User: The target is a DUF1330 domain-containing protein from Pseudomonadota.

Target sequence: MKGYWIILGSAVTDTEAQQEYGRLWGPIAEQYGAKLKVLDPAALVESHTSTRALAVEFDSYAQAKACYADPAYAEAKAMALRAYRREVLIIEGDLG

Starting nanobody, numbered sequentially: EVQLVESGGGLVQPGGSLRLSCAASGFTFEYYGMSWVRQAPGKGLEWIGVIGFDLDIEYNPSLKSLVTISRDNSKNTLYLQMNSLRAEDTATYYCARDLLFDSSTGKISMGIWGQGTTVTVSS

In silico complex, binder last:
């Protein structure tokens, strides 16, 4: 069973913070084998505040949770929260 | 070793088009944001734009109508399409990984840079 981060987010309002998130995320994504899953652009059907949705796939639910809890991700998370507003859920499943 | 190699530069007539490439190696390309920057002869660096690992693209507003940034993660390659080229677009064009652009000051810093490819727009 795969693990997923499902992320709903606003538009980026702090481009420098988003750039820093990317720099921090790269090594973390490599360590955990995290992969961006391209969603249908129309996948976000309705939201009060979010304009985009992302899916990040992990080999397991345990790996998805471990990545989010990693102290290295805490630094990246701080940059993401400066860059835009987001809601994150972690799920187990097989989306294809 | 992280390496970025730009190609596709050369001489082009005004009004022409060019597509520049940046071949990446030594890292997992799809996990990183990639940027284009140019430097005209005798001038400072000018930020062109960035494409994130999440495929979001930001452009320098003054260049947005003239350029298109894209990436092909299966080929570890970043692209810059330039159209309707003018003499003022003559420059050395660089790609960079993890570049920081401060939009309030215009400052470009950090990054792992390629050697650049030269574009000359001349009759």
């Amino acid at each position: 069973m795969k693990g997923y981060w499902i992320i709903l987010g606003s538009a980026v309002t702090d481009t420098e913070a988003q750039q820093e998130y990317g720099r921090l995320w790269g090594p973390i994504a490599e360590q955990y084998g995290a992969k961006l899953k391209v969603l249908d652009p129309a996948a976000l059907v309705e939201s009060h505040t979010s304009t985009r949705a992302l899916a990040v796939e992990f080999d397991s639910y345990a790996q998805a949770k471990a990545c989010y809890a990693d102290p290295a991700y805490a630094e990246a998370k701080a940059m993401a929260l400066r860059a835009y507003r987001r809601e994150v859920l972690i799920i187990e499943g097989d989306l294809g | 070793e992280v390496q970025l190699v730009e190609s596709g530069g050369g001489l082009v007539q005004p009004g022409g088009s060019l597509r520049l490439s940046c071949a990446a190696s030594g890292f997992t390309f799809e996990y990183y944001g990639m940027s284009w920057v140019r430097q005209a002869p005798g001038k400072g660096l000018e930020w062109i734009g960035v494409i994130g690992f999440d495929l979001d693209i930001e452009y320098n507003p003054s260049l947005k109508s003239l350029v298109t940034i894209s990436r092909d993660n299966s080929k570890n390659t970043l692209y810059l399409q330039m159209n309707s080229l003018r003499a003022e677009d003559t420059a050395t064009y660089y790609c960079a990984r993890d570049l920081l652009f401060d939009s309030s000051t215009g400052k470009i810093s950090m990054g792992i840079w390629g050697q650049g490819t030269t574009v000359t727009v001349s009759s």

All structures and binding effects discussed here are computed predictions, not experimental results.

What happens with D54Q and F101Y? Binder D54 hydrogen-bonds to target Q18 and forms a salt bridge with target R52, while the backbone of binder F101 bonds to target Q19.

Expert: The calculation favors this design, and both substitutions carry forward. Q54 gives up the salt bridge but hydrogen-bonds to target Q18 and Y84 and rests against target L54. Y101 keeps the backbone bond. Binder D56 also engages target Q18, while binder Y32 loses target P27. The added hydrogen bonds may help, though neither substitution is tested alone.

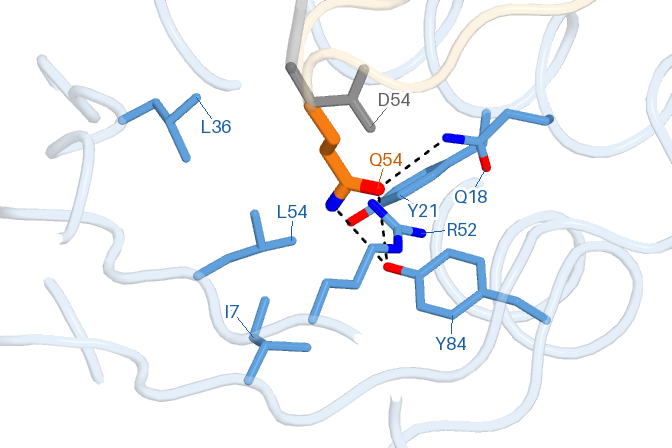
D54Q, with the old side chain gray, the new one orange, and target residues including Q18, R52 and Y84 blue. Throughout, dashed lines are the polar contacts of just the one model drawn; some don't hold up in repeat predictions, and the text doesn't count them.

User: What about F53M? Binder F53 lies against target Y21, G22 and W25.

Expert: It is strongly disfavored relative to the best design so far, and no reliable binding pose emerges. Flexible methionine probably cannot replace a flat ring against this helix.

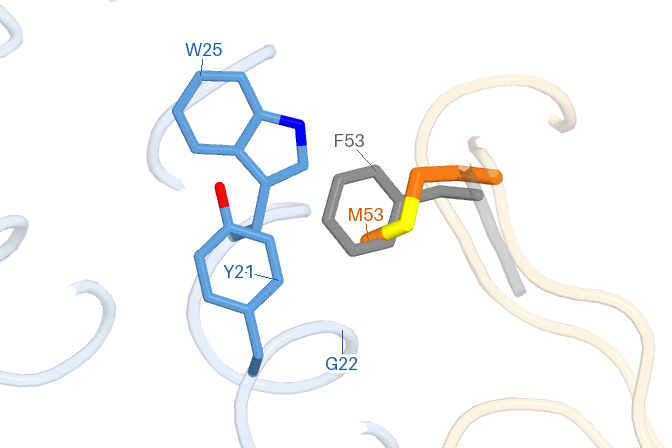
F53M beside target Y21, G22 and W25.

User: How do Y32F, L55Y and Y101T fare? Binder Y32 touches target G26, L55 touches target L36, and Y101 has its backbone bond to target Q19.

Expert: The calculation heavily disfavors them and cannot place the binder with confidence. A lost hydroxyl at 32, extra bulk at 55 or a lost ring at 101 could each be responsible.

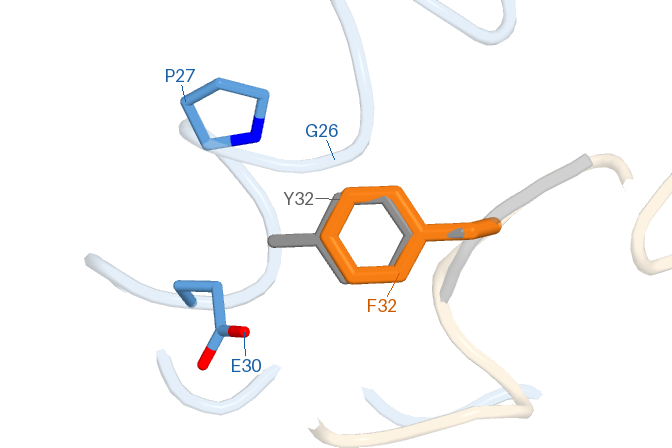
Y32F laid onto the earlier design's pose, near target G26, P27 and E30.

User: And Y32R, D56N and S104D? Binder Y32 meets target G26, D56 contacts target V12 and hydrogen-bonds to Q18, and S104 grazes target E16.

Expert: This set is strongly disfavored, leaving the binding geometry uncertain. Aspartate at 104 might repel target E16, but its effect cannot be separated from the others.

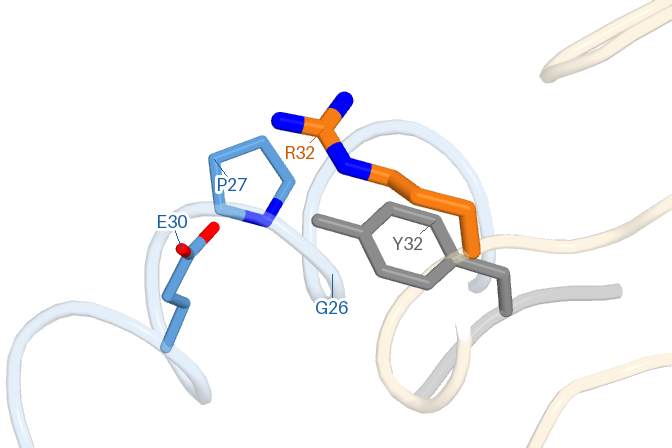
Y32R near target G26, P27 and E30.

User: What of Y31I, E58I and Y101T? Binder Y31 covers target A29, E30, A34 and K35 and hydrogen-bonds to the A34 backbone. Binder E58 bonds to target T15, and the Y101 backbone to target Q19.

Expert: They are disfavored by a wide margin, with no dependable pose. Isoleucine side chains cannot form hydrogen bonds, so the design plausibly loses anchors in both CDR1 and CDR2.

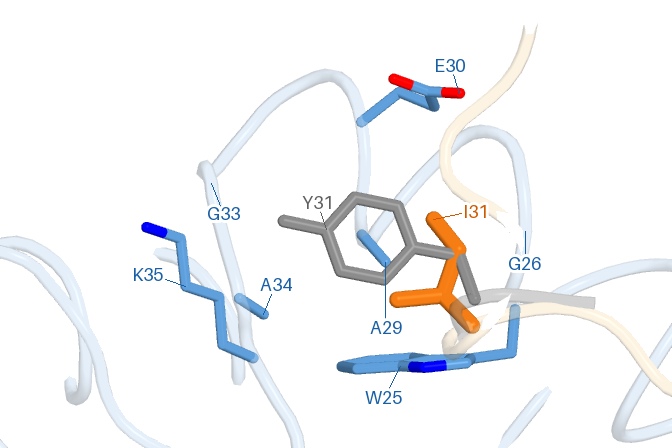
Y31I laid onto the earlier design's pose, near target A29, E30, A34 and K35.

User: Consider Y32K, Q54W and D56Y. Binder Y32 touches target G26, Q54 contacts target Q18, L54 and Y84, and D56 contacts target V12 and Q18.

Expert: The calculation sharply disfavors the combination and finds no convincing complex. Large rings may crowd the polar network around target Q18, though the lysine could also contribute.

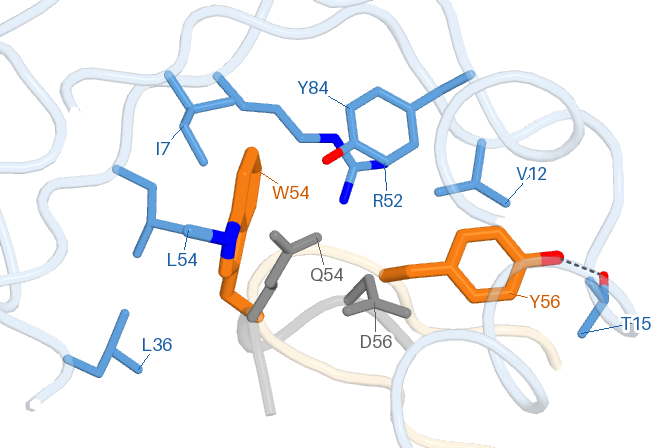
Q54W and D56Y among target V12, T15, R52, L54 and Y84.

User: What do Y31N, E58I and D98T do? Binder Y31 spans the target patch around A34, E58 bonds to target T15, and D98 brushes target G22 and R23.

Expert: The design is strongly disfavored, and its pose is too uncertain to read contacts from. Losing the ring at 31 and polarity at 58 may matter, as may the lost charge at 98.

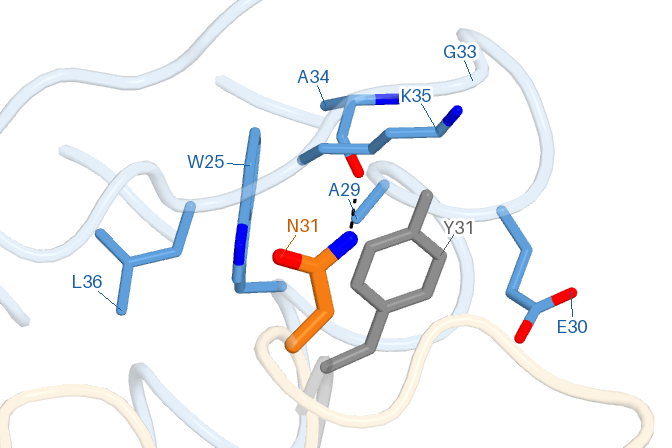
Y31N near target A29, E30, A34 and K35.

User: How about Q54L with E58N? Binder Q54 hydrogen-bonds to target Q18 and Y84, and binder E58 to target T15.

Expert: This pair is heavily disfavored, with no trustworthy placement. Leucine cannot make glutamine's hydrogen bonds, and the shorter asparagine may not reach target T15. Either could explain the result.

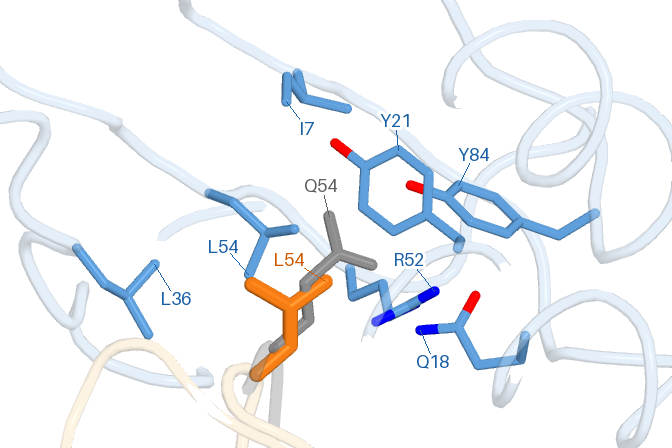
Q54L among target Q18, R52, L54 and Y84.

User: What about D102S? Binder D102, in CDR3, sits close to target E16, which is also negative.

Expert: D102S is favored by the calculation and joins D54Q and F101Y in the best design so far. Serine only skims target E16, and binder Q54 gains a hydrogen bond to target R52. A small neutral side chain probably relieves charge repulsion without adding bulk.

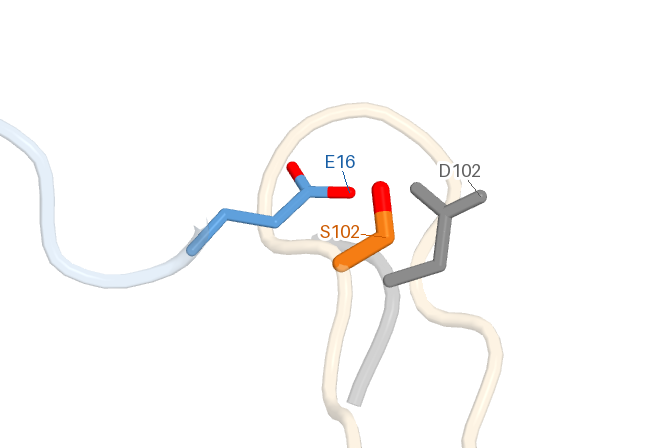
D102S beside target E16.

User: And E58D with D98N? Binder E58 now rests on target T15, and binder D98 on target R23.

Expert: The calculation strongly disfavors them and settles on no reliable pose. Both look conservative, but one shortens the reach toward T15 and the other removes a negative charge beside positive R23, and either might be costly.

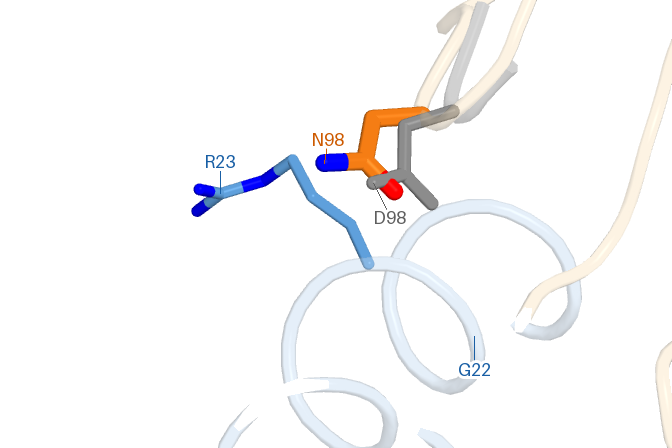
D98N near target G22 and R23.

User: What does T28Y do? Binder T28, in CDR1, makes only glancing contact with target E30.

Expert: It is strongly disfavored, even though the tyrosine lies against target E30. The contacts do not explain this result.

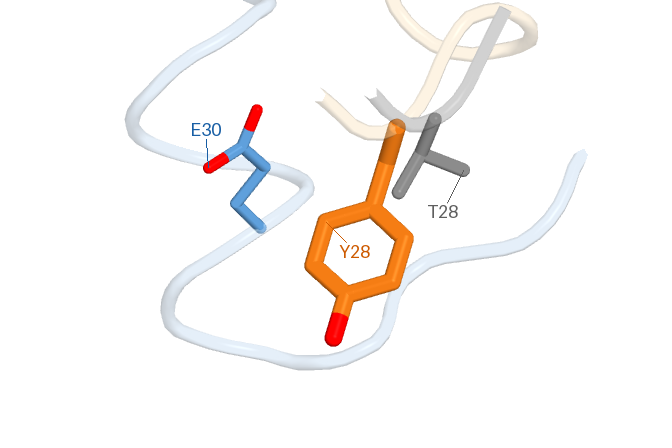
T28Y beside target E30.

User: How do Y31N, F53Y and L100V fare? Binder Y31 holds the target patch around A34, F53 meets target Y21, G22 and W25, and L100 touches target Q19.

Expert: The calculation disfavors them by a large margin. Y53 keeps the ring contacts and adds a hydrogen bond to target Y21, but N31 retains only target A29, and V100 shifts to target E16. The losses at 31 may outweigh the new bond, although no substitution is isolated.

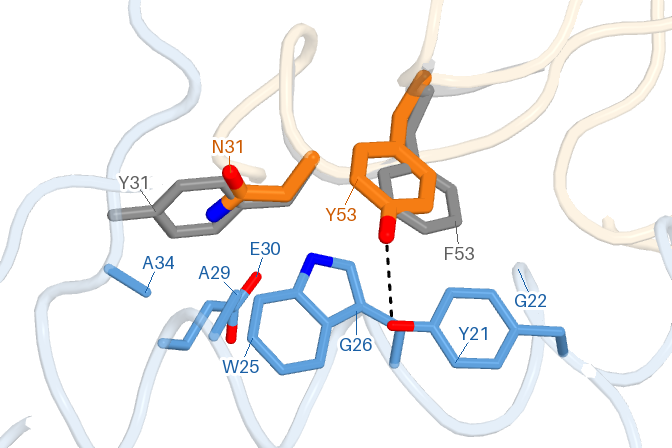
Y31N and F53Y near target Y21, W25, A29 and A34.

User: What about S102F? Binder S102 lightly touches target E16.

Expert: This substitution is heavily disfavored. Phenylalanine presses against target E16, and binder Q54 loses its bond to target Y84. Being neutral is apparently not enough at 102, where a bulky hydrophobic ring seems a poor neighbor for a carboxylate.

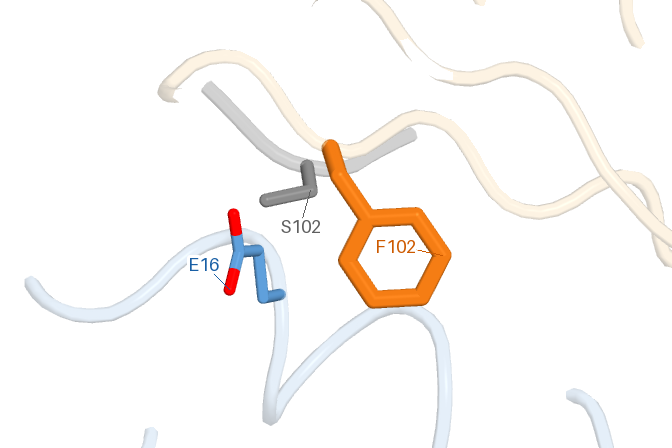
S102F beside target E16.

User: And Y31V with M110D? Binder Y31 contacts target A29, E30, A34 and K35, while binder M110 leans on target R23.

Expert: The pair is strongly disfavored. V31 reaches only target G26 and A29, without the A34 backbone bond. D110 makes no lasting contact despite having the opposite charge to target R23, which binder L100 now touches. Both new side chains may be too short for their sites.

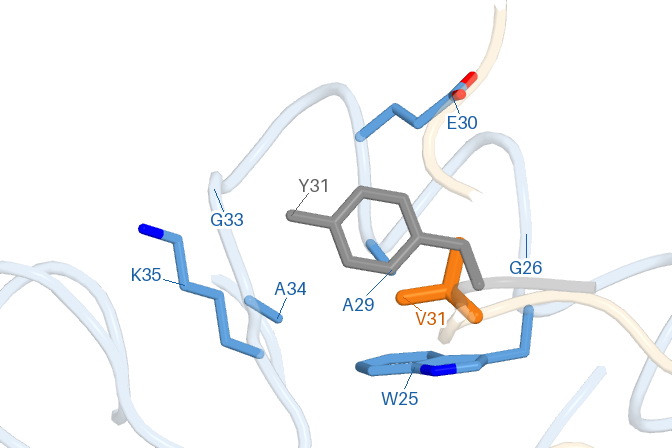
Y31V near target G26, A29, E30 and A34.

User: What happens with G52F, F53W and Q54D? Binder G52 has no stable contact, F53 meets target Y21, G22 and W25, and Q54 bonds to target Q18, R52 and Y84.

Expert: The calculation favors this design, so all three carry forward. F52 lies against target Q18 and Q19, and W53 against target W25, L36 and V56. D54 restores the salt bridge with target R52 and still touches target L54. Binder D56 loses target Q18, and binder Y32 loses packing against target E30. Broader aromatic packing plus the charge pair probably outweighs the lost hydrogen bonds, with credit going to the set as a whole.

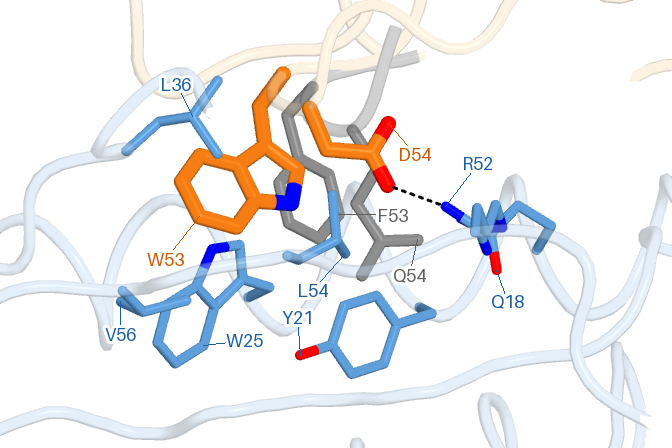
Q54D and F53W among target W25, L36, R52, L54 and V56.

User: What about L99H? Binder L99 just grazes target Q19.

Expert: It is strongly disfavored against the best design so far. Histidine makes no persistent target contact. So small a contact loss hardly explains the outcome, but leucine might help shape CDR3.

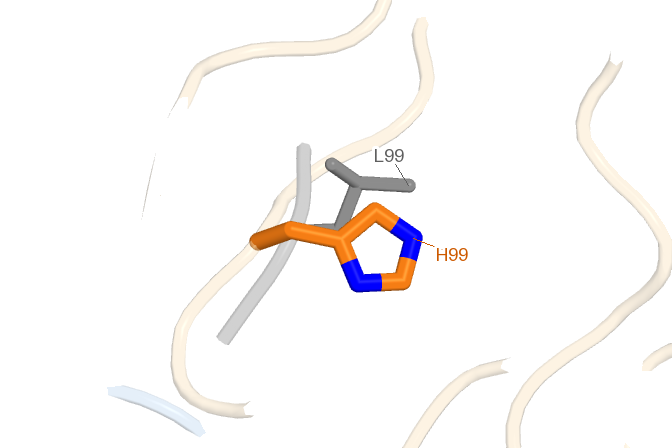
L99H, with no target residue close enough to be drawn.

User: Which design is best overall?

Expert: The one carrying G52F, F53W, F101Y and D102S, with position 54 back to aspartate. The calculation favors it greatly over the start, and its predicted interface is confident.

Its sequence: EVQLVESGGGLVQPGGSLRLSCAASGFTFEYYGMSWVRQAPGKGLEWIGVIFWDLDIEYNPSLKSLVTISRDNSKNTLYLQMNSLRAEDTATYYCARDLLYSSSTGKISMGIWGQGTTVTVSS

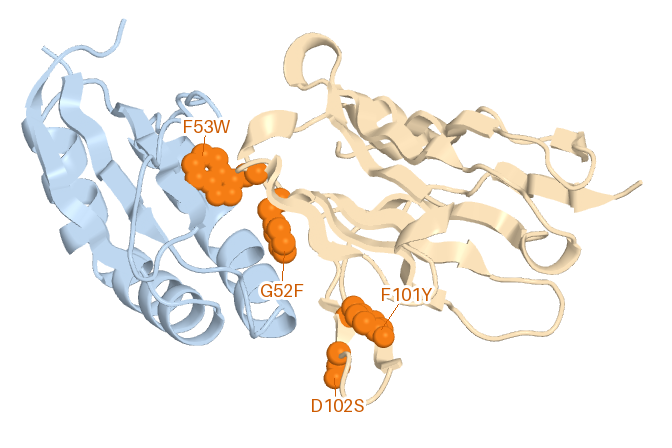
The final complex, with the target pale blue, the binder pale orange, and side chains that differ from the start as orange spheres.

User: What does this target want from a binder?

Expert: The predictions favor aromatic packing from CDR2, with binder F52 on target Q18 and Q19, and binder W53 on target W25, L36 and V56. Position 54 appears to suit a polar partner for target R52, either aspartate or glutamine depending on its neighbors. In CDR1, Y31 supplies a broad ring and a hydrogen bond to the target A34 backbone, while T28 and Y32 bond to target E30.

Around these, the favored design keeps binder L55 on target L36, E58 on target T15, D98 on target R23, and L100 and the Y101 backbone on target Q19. Position 102 does best small and neutral.

The predictions argue against negative charge or bulk beside target E16, and against methionine at binder 53, tyrosine at 28 or histidine at 99. Every design replacing binder Y31, Y32, E58 or D98 is also disfavored, though always alongside other substitutions, so keeping them is the cautious choice.